A patch of protein surface that mixes greasy side chains with charged ones and exposed backbone poses an awkward problem: a binder must cover the first without leaving the others short of polar partners. Such a patch, formed by helix, strand and loop, was the site on the target, a thioredoxin family protein from Xanthocytophaga, and the binder was a nanobody. All structures and binding outcomes described here were computed by prediction, and none was measured.

Target sequence: MKKISELDFSNEVIQTDGLQIVHFYNPYSSHSNDTDMILEELYKTHNDVNFFKINLLHCGMLCDRYGISLPCVLVFENGVLQDLLQDVITKDTLVTKLTSLLSSN

Starting nanobody: QVQLQESGGGLVQAGGSLKLSCTASGLIFSTNTMGWFRQIARKKREFVASITGIDGRPNYLDSVKGRFIISRDDAKNTLYLQMNSLKPEDTAVYYCAATKLQFILRRDRLFKYWGQGTQVTVSS

Computed backbone of the complex, before any changes:
Amino acid sequence: MKKISELDFSNEVIQTDGLQIVHFYNPYSSHSNDTDMILEELYKTHNDVNFFKINLLHCGMLCDRYGISLPCVLVFENGVLQDLLQDVITKDTLVTKLTSLLSSN
Amino acid sequence: QVQLQESGGGLVQAGGSLKLSCTASGLIFSTNTMGWFRQIARKKREFVASITGIDGRPNYLDSVKGRFIISRDDAKNTLYLQMNSLKPEDTAVYYCAATKLQFILRRDRLFKYWGQGTQVTVSS
């Protein structure tokens, strides 16, 4: 899964067509680590989806600019935010979201 | 506490125009994405338009693009929807909504604050 900085977010996520999943993670959170493991598994099986992660503790200006304050998974399609997932995120929830978005083409 | 109040709805003939207003208190437009949604009775709420807070980027439902214009007046803390070339299928209750997320958004579940709605009726 590609680790990106706040400087790359606009080019890699907002200005890129297709489906992007962005994990804003806290490296000291077990929920973030569990979510990261699920996303790495999905990354291996979804070549048509772009997966990114951003360290929440190192994205101060980006997070303030976009209104992000807690660990989350953002789902973008063609520069439009389709969903925001927080707290306990399960594999079934993520698979359901991906399946729905990919089939709506 | 955030409060949103819509106004400017009414009855208009097809081809006509209306301008909706939404006054806000307890939030600042530069730190919120604002949106308009509409709902016909017993149907799901439908996205109409949104405008991001930080850079003022508008986004529209395809069927209203070119006819509707979203705008805001930060000094008056007021959101607008100019609706031109109105069609009977535009008949709905129109809702103002807000979220702190600074992205282009279309999903009603991503908006936290909601007004009570204003009725727009377009007669043929």
């Amino acid at each position: 899964m590609k680790k990106i900085s706040e400087l790359d977010f606009s080019n890699e996520v907002i200005q890129t067509d297709g489906l992007q999943i962005v994990h804003f993670y806290n490296p000291y959170s077990s929920h973030s680590n569990d979510t990261d493991m699920i996303l790495e598994e999905l990354y291996k099986t979804h070549n048509d989806v772009n997966f990114f992660k951003i360290n929440l503790l190192h994205c101060g200006m980006l997070c303030d600019r976009y209104g992000i304050s807690l660990p989350c998974v953002l789902v973008f399609e063609n520069g439009v935010l389709q969903d925001l997932l927080q707290d306990v995120i399960t594999k079934d929830t993520l698979v359901t979201k991906l399946t729905s978005l990919l089939s709506s083409n | 506490q955030v409060q949103l109040q819509e106004s400017g709805g009414g009855l208009v003939q097809a081809g006509g125009s209306l301008k909706l207003s939404c006054t806000a208190s307890g939030l600042i437009f530069s730190t919120n994405t604002m949106g308009w949604f509409r709902q016909i009775a017993r149907k799901k709420r439908e996205f109409v338009a949104s405008i991001t807070g930080i850079d003022g980027r508008p986004n529209y439902l395809d069927s209203v693009k070119g006819r509707f214009i979203i705008s805001r007046d930060d000094a008056k803390n007021t959101l607008y929807l100019q609706m031109n070339s109105l069609k009977p299928e535009d008949t709905a209750v129109y809702y103002c909504a807000a979220t702190k997320l600074q992205f282009i958004l279309r999903r009603d579940r991503l908006f936290k604050y909601w007004g009570q709605g204003t009725q727009v009726t377009v007669s043929s």

Residues were numbered sequentially along each chain, without an antibody scheme. The nanobody met the target mainly through CDR3, where all edits lay unless otherwise stated. Each mutant was made from, and compared with, the best design so far, termed the working design.

The first mutant was Lys100Arg + Leu105Ile. Lys100 had grazed the target's Tyr66 and Gly67, and Leu105 had rested against its Leu81. The mutant was predicted to bind more tightly and became the working design. Arg100 and Ile105 made the same contacts as their predecessors, which left the gain unexplained.

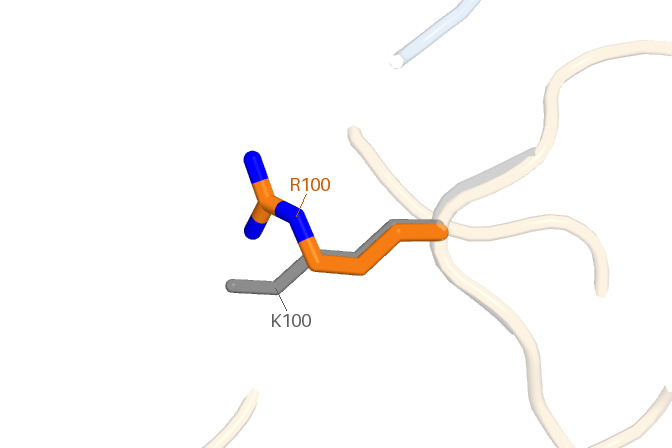
Lys100Arg, with the old side chain gray and the new one orange; target residues, blue in the close-ups, are too distant to be drawn here. Each close-up shows one of several predicted models, with close polar atoms joined by dashes; some don't hold up in repeat predictions, and the text doesn't count them.

In Phe103His + Leu110Gly, the original phenylalanine had sat in a hydrophobic pocket formed by the target's Phe9, Ile14, Tyr66, Ile68, Leu74, Phe76 and Leu81, while Leu110 had touched its Leu81 and Asp83. This mutant was modelled as by far the weaker binder, and could not be placed reliably on the target. A polar imidazole probably suited the pocket poorly, although glycine also removed a side chain and may have loosened the loop.

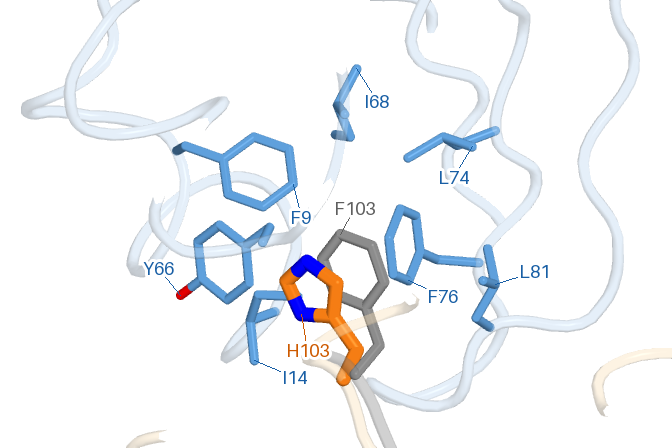
Phe103His, overlaid on the working design's pose, among target residues Phe9, Ile14, Tyr66, Ile68, Leu74, Phe76 and Leu81.

Phe103Met + Arg109His altered the same pocket residue along with an arginine that had formed a salt bridge to the target's Asp83, close to its like-charged Lys97. The pair was predicted to disfavor complex formation strongly, and no dependable arrangement emerged. Methionine is hydrophobic but lacks a rigid, flat ring, and histidine is short and mostly uncharged, so either edit could have contributed.

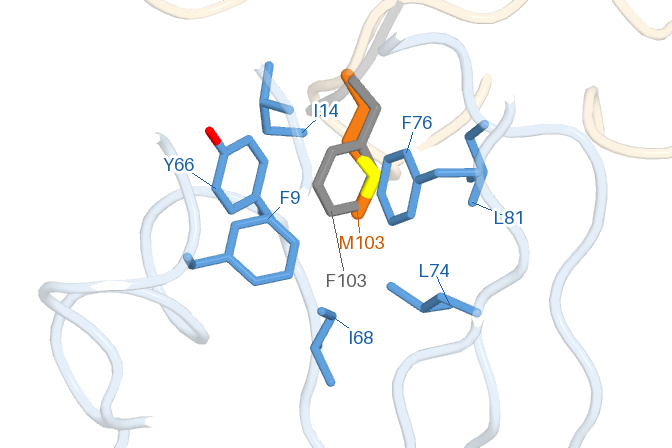
Phe103Met with target residues Phe9, Ile14, Tyr66, Ile68, Leu74, Phe76 and Leu81.

Asn32Tyr + Pro58Ala changed one residue in CDR1 and one in CDR2, neither in steady contact with the target. Here the computed binding was stronger, and both edits were carried forward. The new residues made no steady contact either, so any effect was presumably indirect, perhaps through loop conformation.

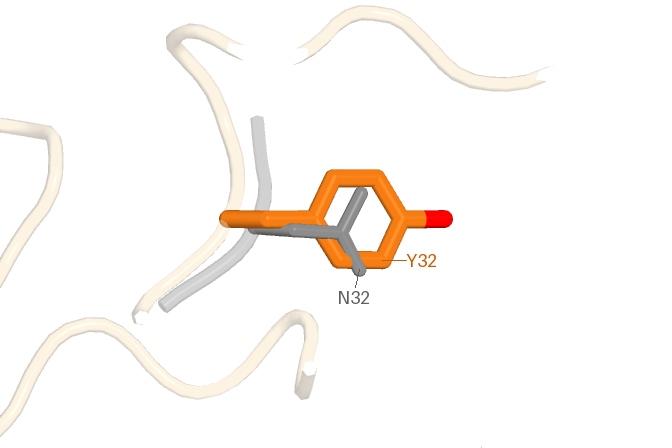
Asn32Tyr, with no target residue near enough to be drawn.

Ile104Phe + Leu110Phe replaced two aliphatic residues. Ile104 had lain against the target's Val80, with a backbone-to-backbone hydrogen bond to its Leu81, and Leu110 now touched only Leu81. Bearing these edits, the nanobody was expected to bind much less strongly. Yet Phe104 kept both interactions, and Phe110 reached across Leu81, Gln82, Asp83 and Leu84. The contacts did not explain the loss, though the bulky rings may have strained the loop's fit against this strand.

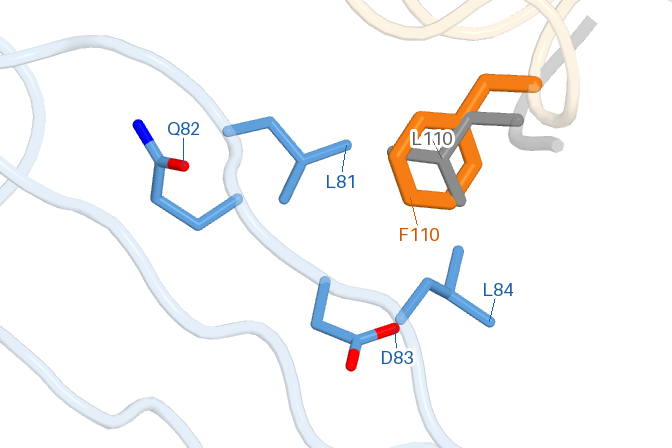
Leu110Phe beside target residues Leu81, Gln82, Asp83 and Leu84.

In Ile105Phe + Arg107Lys, the isoleucine had touched the target's Leu81, and the arginine had hydrogen-bonded to both the backbone and the side chain of its Gln82. The mutant was a worse predicted binder than the working design. Phe105 still met Leu81, but Lys107 merely leaned on Gln82 and brought its charge near the target's Lys97. The binder's Arg106 and Leu110 also lost contact with Val80 and Leu81, respectively. Lost hydrogen bonds, charge repulsion and a shifted loop were all plausible causes.

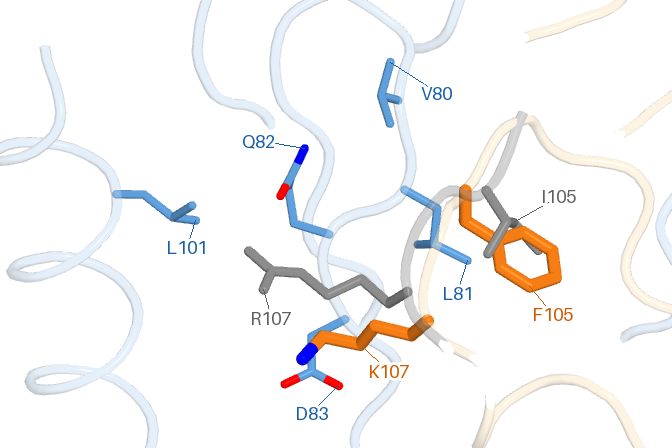
Arg107Lys and Ile105Phe near the target's Val80, Leu81, Gln82, Asp83 and Leu101.

Arg100Gln + Arg107Phe removed two hydrogen-bonding arginines: in the working design, Arg100 now reached the backbone of the target's Asp64, while Arg107 held its Gln82. The mutant was predicted to bind far less tightly, and its position on the target was uncertain. A phenyl ring cannot donate a hydrogen bond to Gln82, which may have mattered, but the shorter, neutral Gln100 could not be discounted.

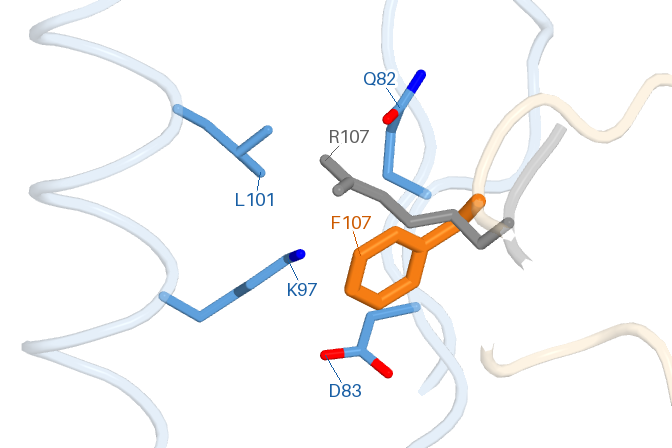
Arg107Phe near the target's Gln82, Asp83, Lys97 and Leu101.

Arg100Lys + Phe103Val exchanged the arginine bonded to the target's Asp64 backbone and the ring in its pocket. The computation made this much the weaker binder, with no well-defined binding mode. Since the starting nanobody had engaged the site with Lys100, suspicion fell on valine, which was probably too small to fill the pocket.

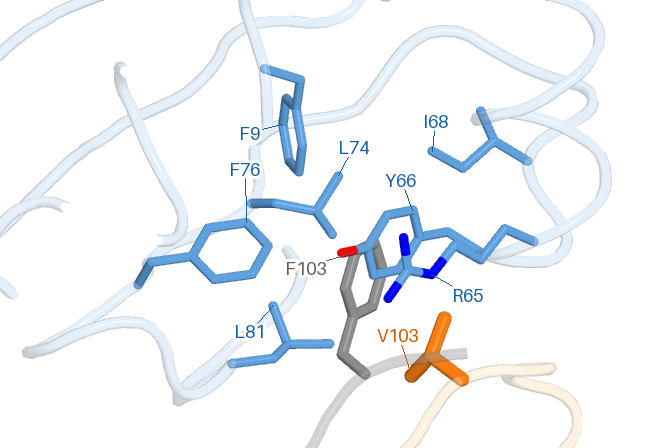
Phe103Val with target residues Phe9, Arg65, Tyr66, Ile68, Leu74, Phe76 and Leu81.

Arg100Lys + Arg107Asn returned to the arginines that had bonded to the target's Asp64 and Gln82. The edits seemed to leave predicted complex formation about unaffected, and the working design was retained. Lys100 only brushed Tyr66 and Gly67, while Asn107 kept the hydrogen bond to the Gln82 backbone but lost the one to its side chain. The Asp64 bond thus appeared dispensable, and a neutral donor appeared sufficient at 107.

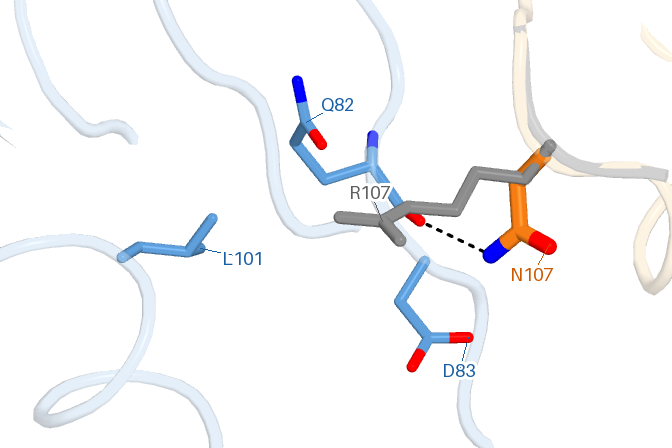
Arg107Asn near the target's Gln82, Asp83 and Leu101.

Arg100Asn + Arg109Asn replaced the binder's partners for the target's Asp64 backbone and Asp83 carboxylate. The modelled binding was weaker than that of the working design. Asn100 lay just within reach of Tyr66 and Gly67, Asn109 made no steady contact, and the binder's Arg107 gained a packing contact with Gln82. Losing both polar links, and two positive charges near acidic residues, may together have caused the decline.

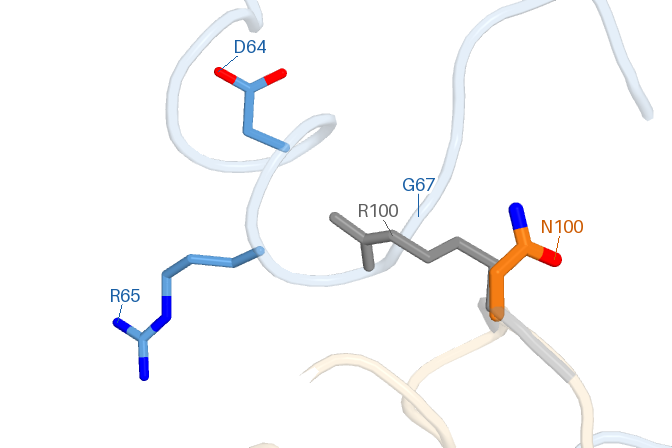
Arg100Asn near target residues Asp64, Arg65 and Gly67.

Phe103Trp + Leu110Met changed the occupant of the pocket and the leucine that adjoined the target's Leu81. So edited, the nanobody was predicted to bind far less strongly, and it found no convincing placement. Tryptophan preserved aromaticity, but its indole may have been too large for the pocket; the effect of the more flexible Met110 could not be separated.

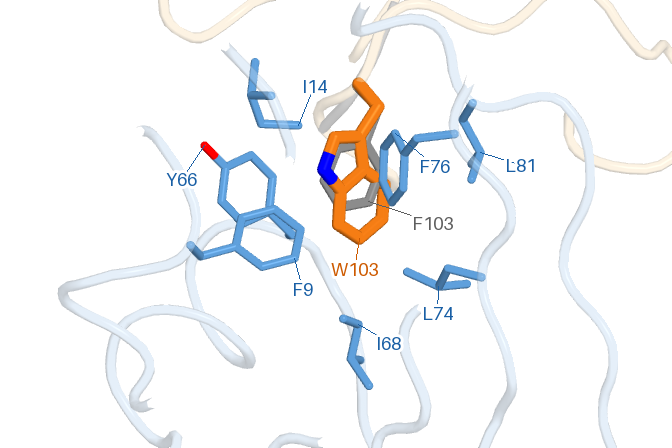
Phe103Trp among target residues Phe9, Ile14, Tyr66, Ile68, Leu74, Phe76 and Leu81.

In Arg109Leu + Leu110Lys, the old residues had supplied the salt bridge to the target's Asp83 and a nonpolar contact with its Leu81. This was computed to be a much worse binder, without a trustworthy model of the complex. Swapping the order of charge and hydrophobicity would have offered leucine to a carboxylate and lysine to a greasy surface, probably a mismatch at both positions.

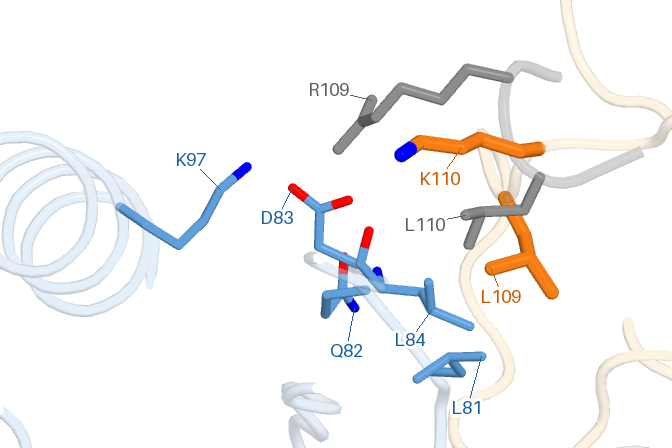
Leu110Lys and Arg109Leu, overlaid on the working design's pose, with target residues Leu81, Gln82, Asp83, Leu84 and Lys97.

Phe103Leu + Ile104Pro altered the pocket residue and its neighbor, which had touched the target's Val80 and paired with the backbone of Leu81. The mutant was expected to bind far less tightly, and its orientation was unresolved. Leucine would have filled less of the pocket, while proline, which lacks an amide hydrogen and constrains the chain, could have disrupted the backbone pairing.

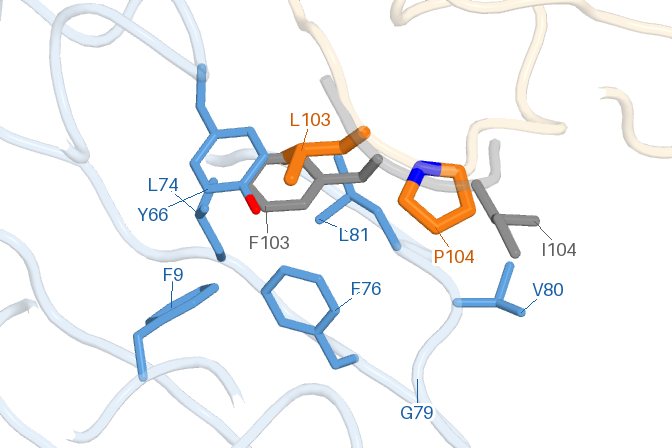
Phe103Leu and Ile104Pro with target residues Phe9, Tyr66, Leu74, Phe76, Gly79, Val80 and Leu81.

Phe103Trp + Arg109Asn changed the ring in the target's pocket and the arginine paired with its Asp83. It emerged as the weaker predicted binder by a wide margin and could not be positioned with confidence. Asn109 had earlier been compatible with a defined, if poorer, complex, so the oversized indole was the likelier cause.

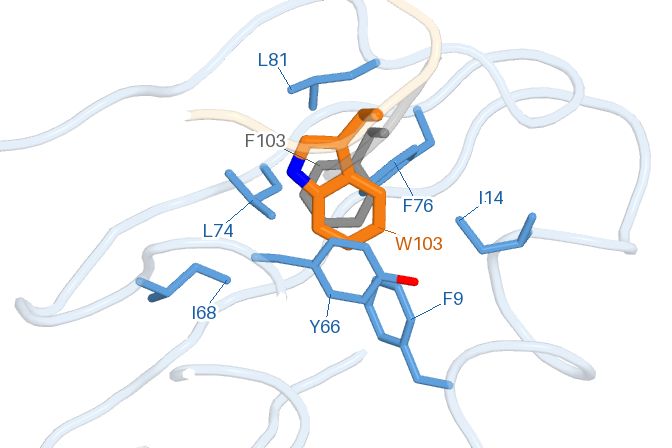
Phe103Trp beside the target's Phe9, Ile14, Tyr66, Ile68, Leu74, Phe76 and Leu81.

Phe103Met + Ile104Trp again involved the pocket residue and the isoleucine against the target's Val80. In the prediction, these edits heavily disfavored complex formation, leaving no credible bound structure. Methionine may have matched the pocket's shape poorly, and tryptophan may have crowded the strand, as the earlier phenylalanine at 104 might have done.

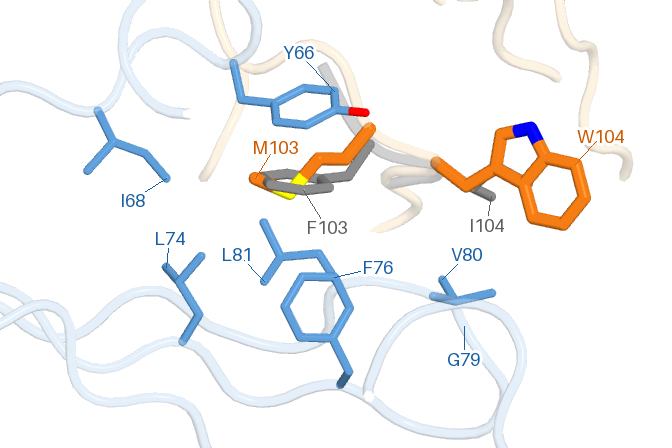
Phe103Met and Ile104Trp with target residues Tyr66, Ile68, Leu74, Phe76, Gly79, Val80 and Leu81.

In Ile104Leu + Arg109Lys, the isoleucine had engaged the target's Val80 and Leu81, and the arginine its Asp83. Computed binding was on par with that of the working design, which was kept. Leu104 preserved the Val80 contact and the backbone hydrogen bond, whereas Lys109 had no steady partner. Similar aliphatic bulk apparently sufficed at 104, and the salt bridge seemed inessential, at least with a positive charge retained.

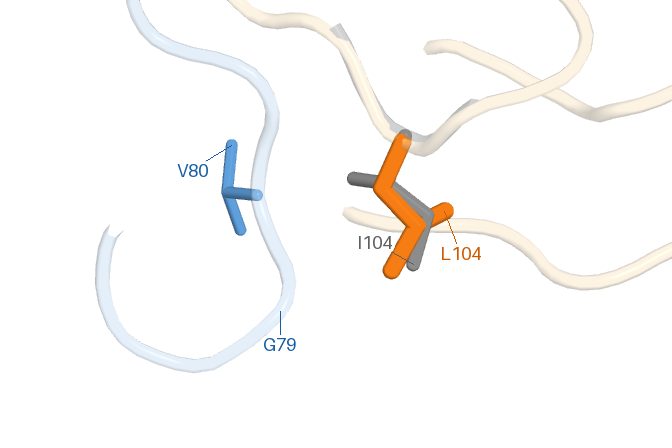
Ile104Leu near target residues Gly79 and Val80.

Arg100Lys + Leu101Lys replaced the binder's link to the Asp64 backbone and a leucine that had rested on the target's Leu84. With these edits the nanobody was predicted to bind much less strongly, and no reliable complex was obtained. Because Lys100 had been tolerated before, the probable cause was the charge of Lys101 against a nonpolar surface.

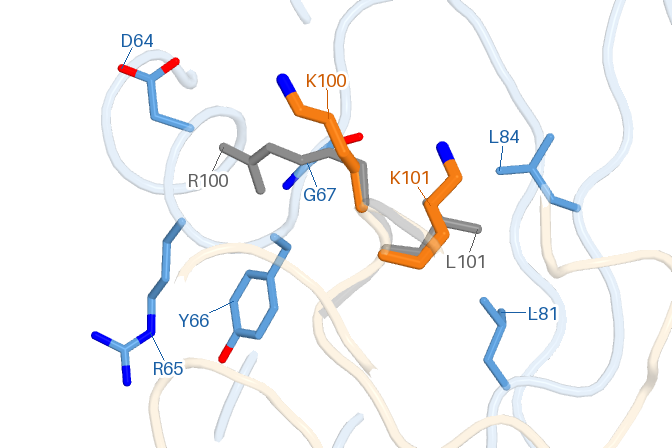
Leu101Lys and Arg100Lys, overlaid on the working design's pose, with target residues Asp64, Arg65, Tyr66, Gly67, Leu81 and Leu84.

The best design overall therefore carried Asn32Tyr + Pro58Ala + Lys100Arg + Leu105Ile. It was predicted to bind far better than the starting nanobody, through a confidently modelled interface.

Final nanobody: QVQLQESGGGLVQAGGSLKLSCTASGLIFSTYTMGWFRQIARKKREFVASITGIDGRANYLDSVKGRFIISRDDAKNTLYLQMNSLKPEDTAVYYCAATRLQFIIRRDRLFKYWGQGTQVTVSS

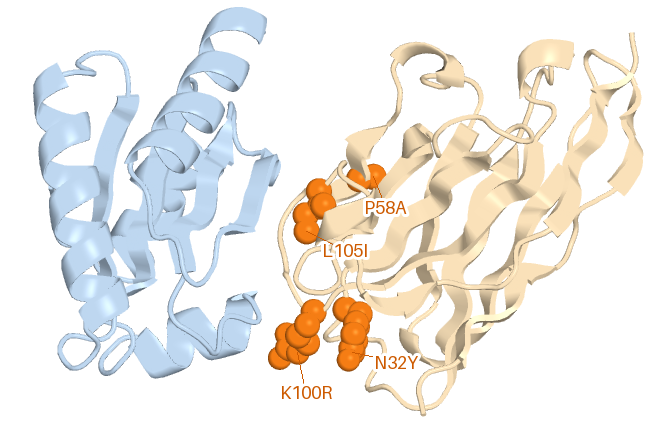
The whole final complex, with the target pale blue, the binder pale orange and the side chains that differ from the start as orange spheres.

Because edits always came in pairs, the preferences of single positions remained inferences. Above all, the predictions favored phenylalanine at binder position 103, in the pocket around the target's Phe9, Tyr66 and Phe76; every mutant with a smaller, larger or more polar residue there fared far worse. On either side, the binder's Gln102 and Ile104 formed backbone hydrogen bonds to the target's Tyr66 and Leu81. Moderately sized aliphatic side chains were favored around this anchor: leucine at 101 against Leu84, isoleucine or leucine at 104 against Val80, and isoleucine at 105 and leucine at 110 against Leu81. The binder's Ile54 and Arg106, never varied, added contacts with the target's Arg65 and Tyr66 and with its Val80, respectively.

At the polar rim, the predictions favored arginine or lysine at 100 and 109, and at 107 an arginine or asparagine able to bond to the target's Gln82 backbone. Tyr32 and Ala58 were favored as a pair despite making no steady contact. They argued against aromatic bulk at 104, 105, 107 and 110, proline at 104, and charge at 101 or 110, even where, as with Phe110, the new side chain touched more of the target.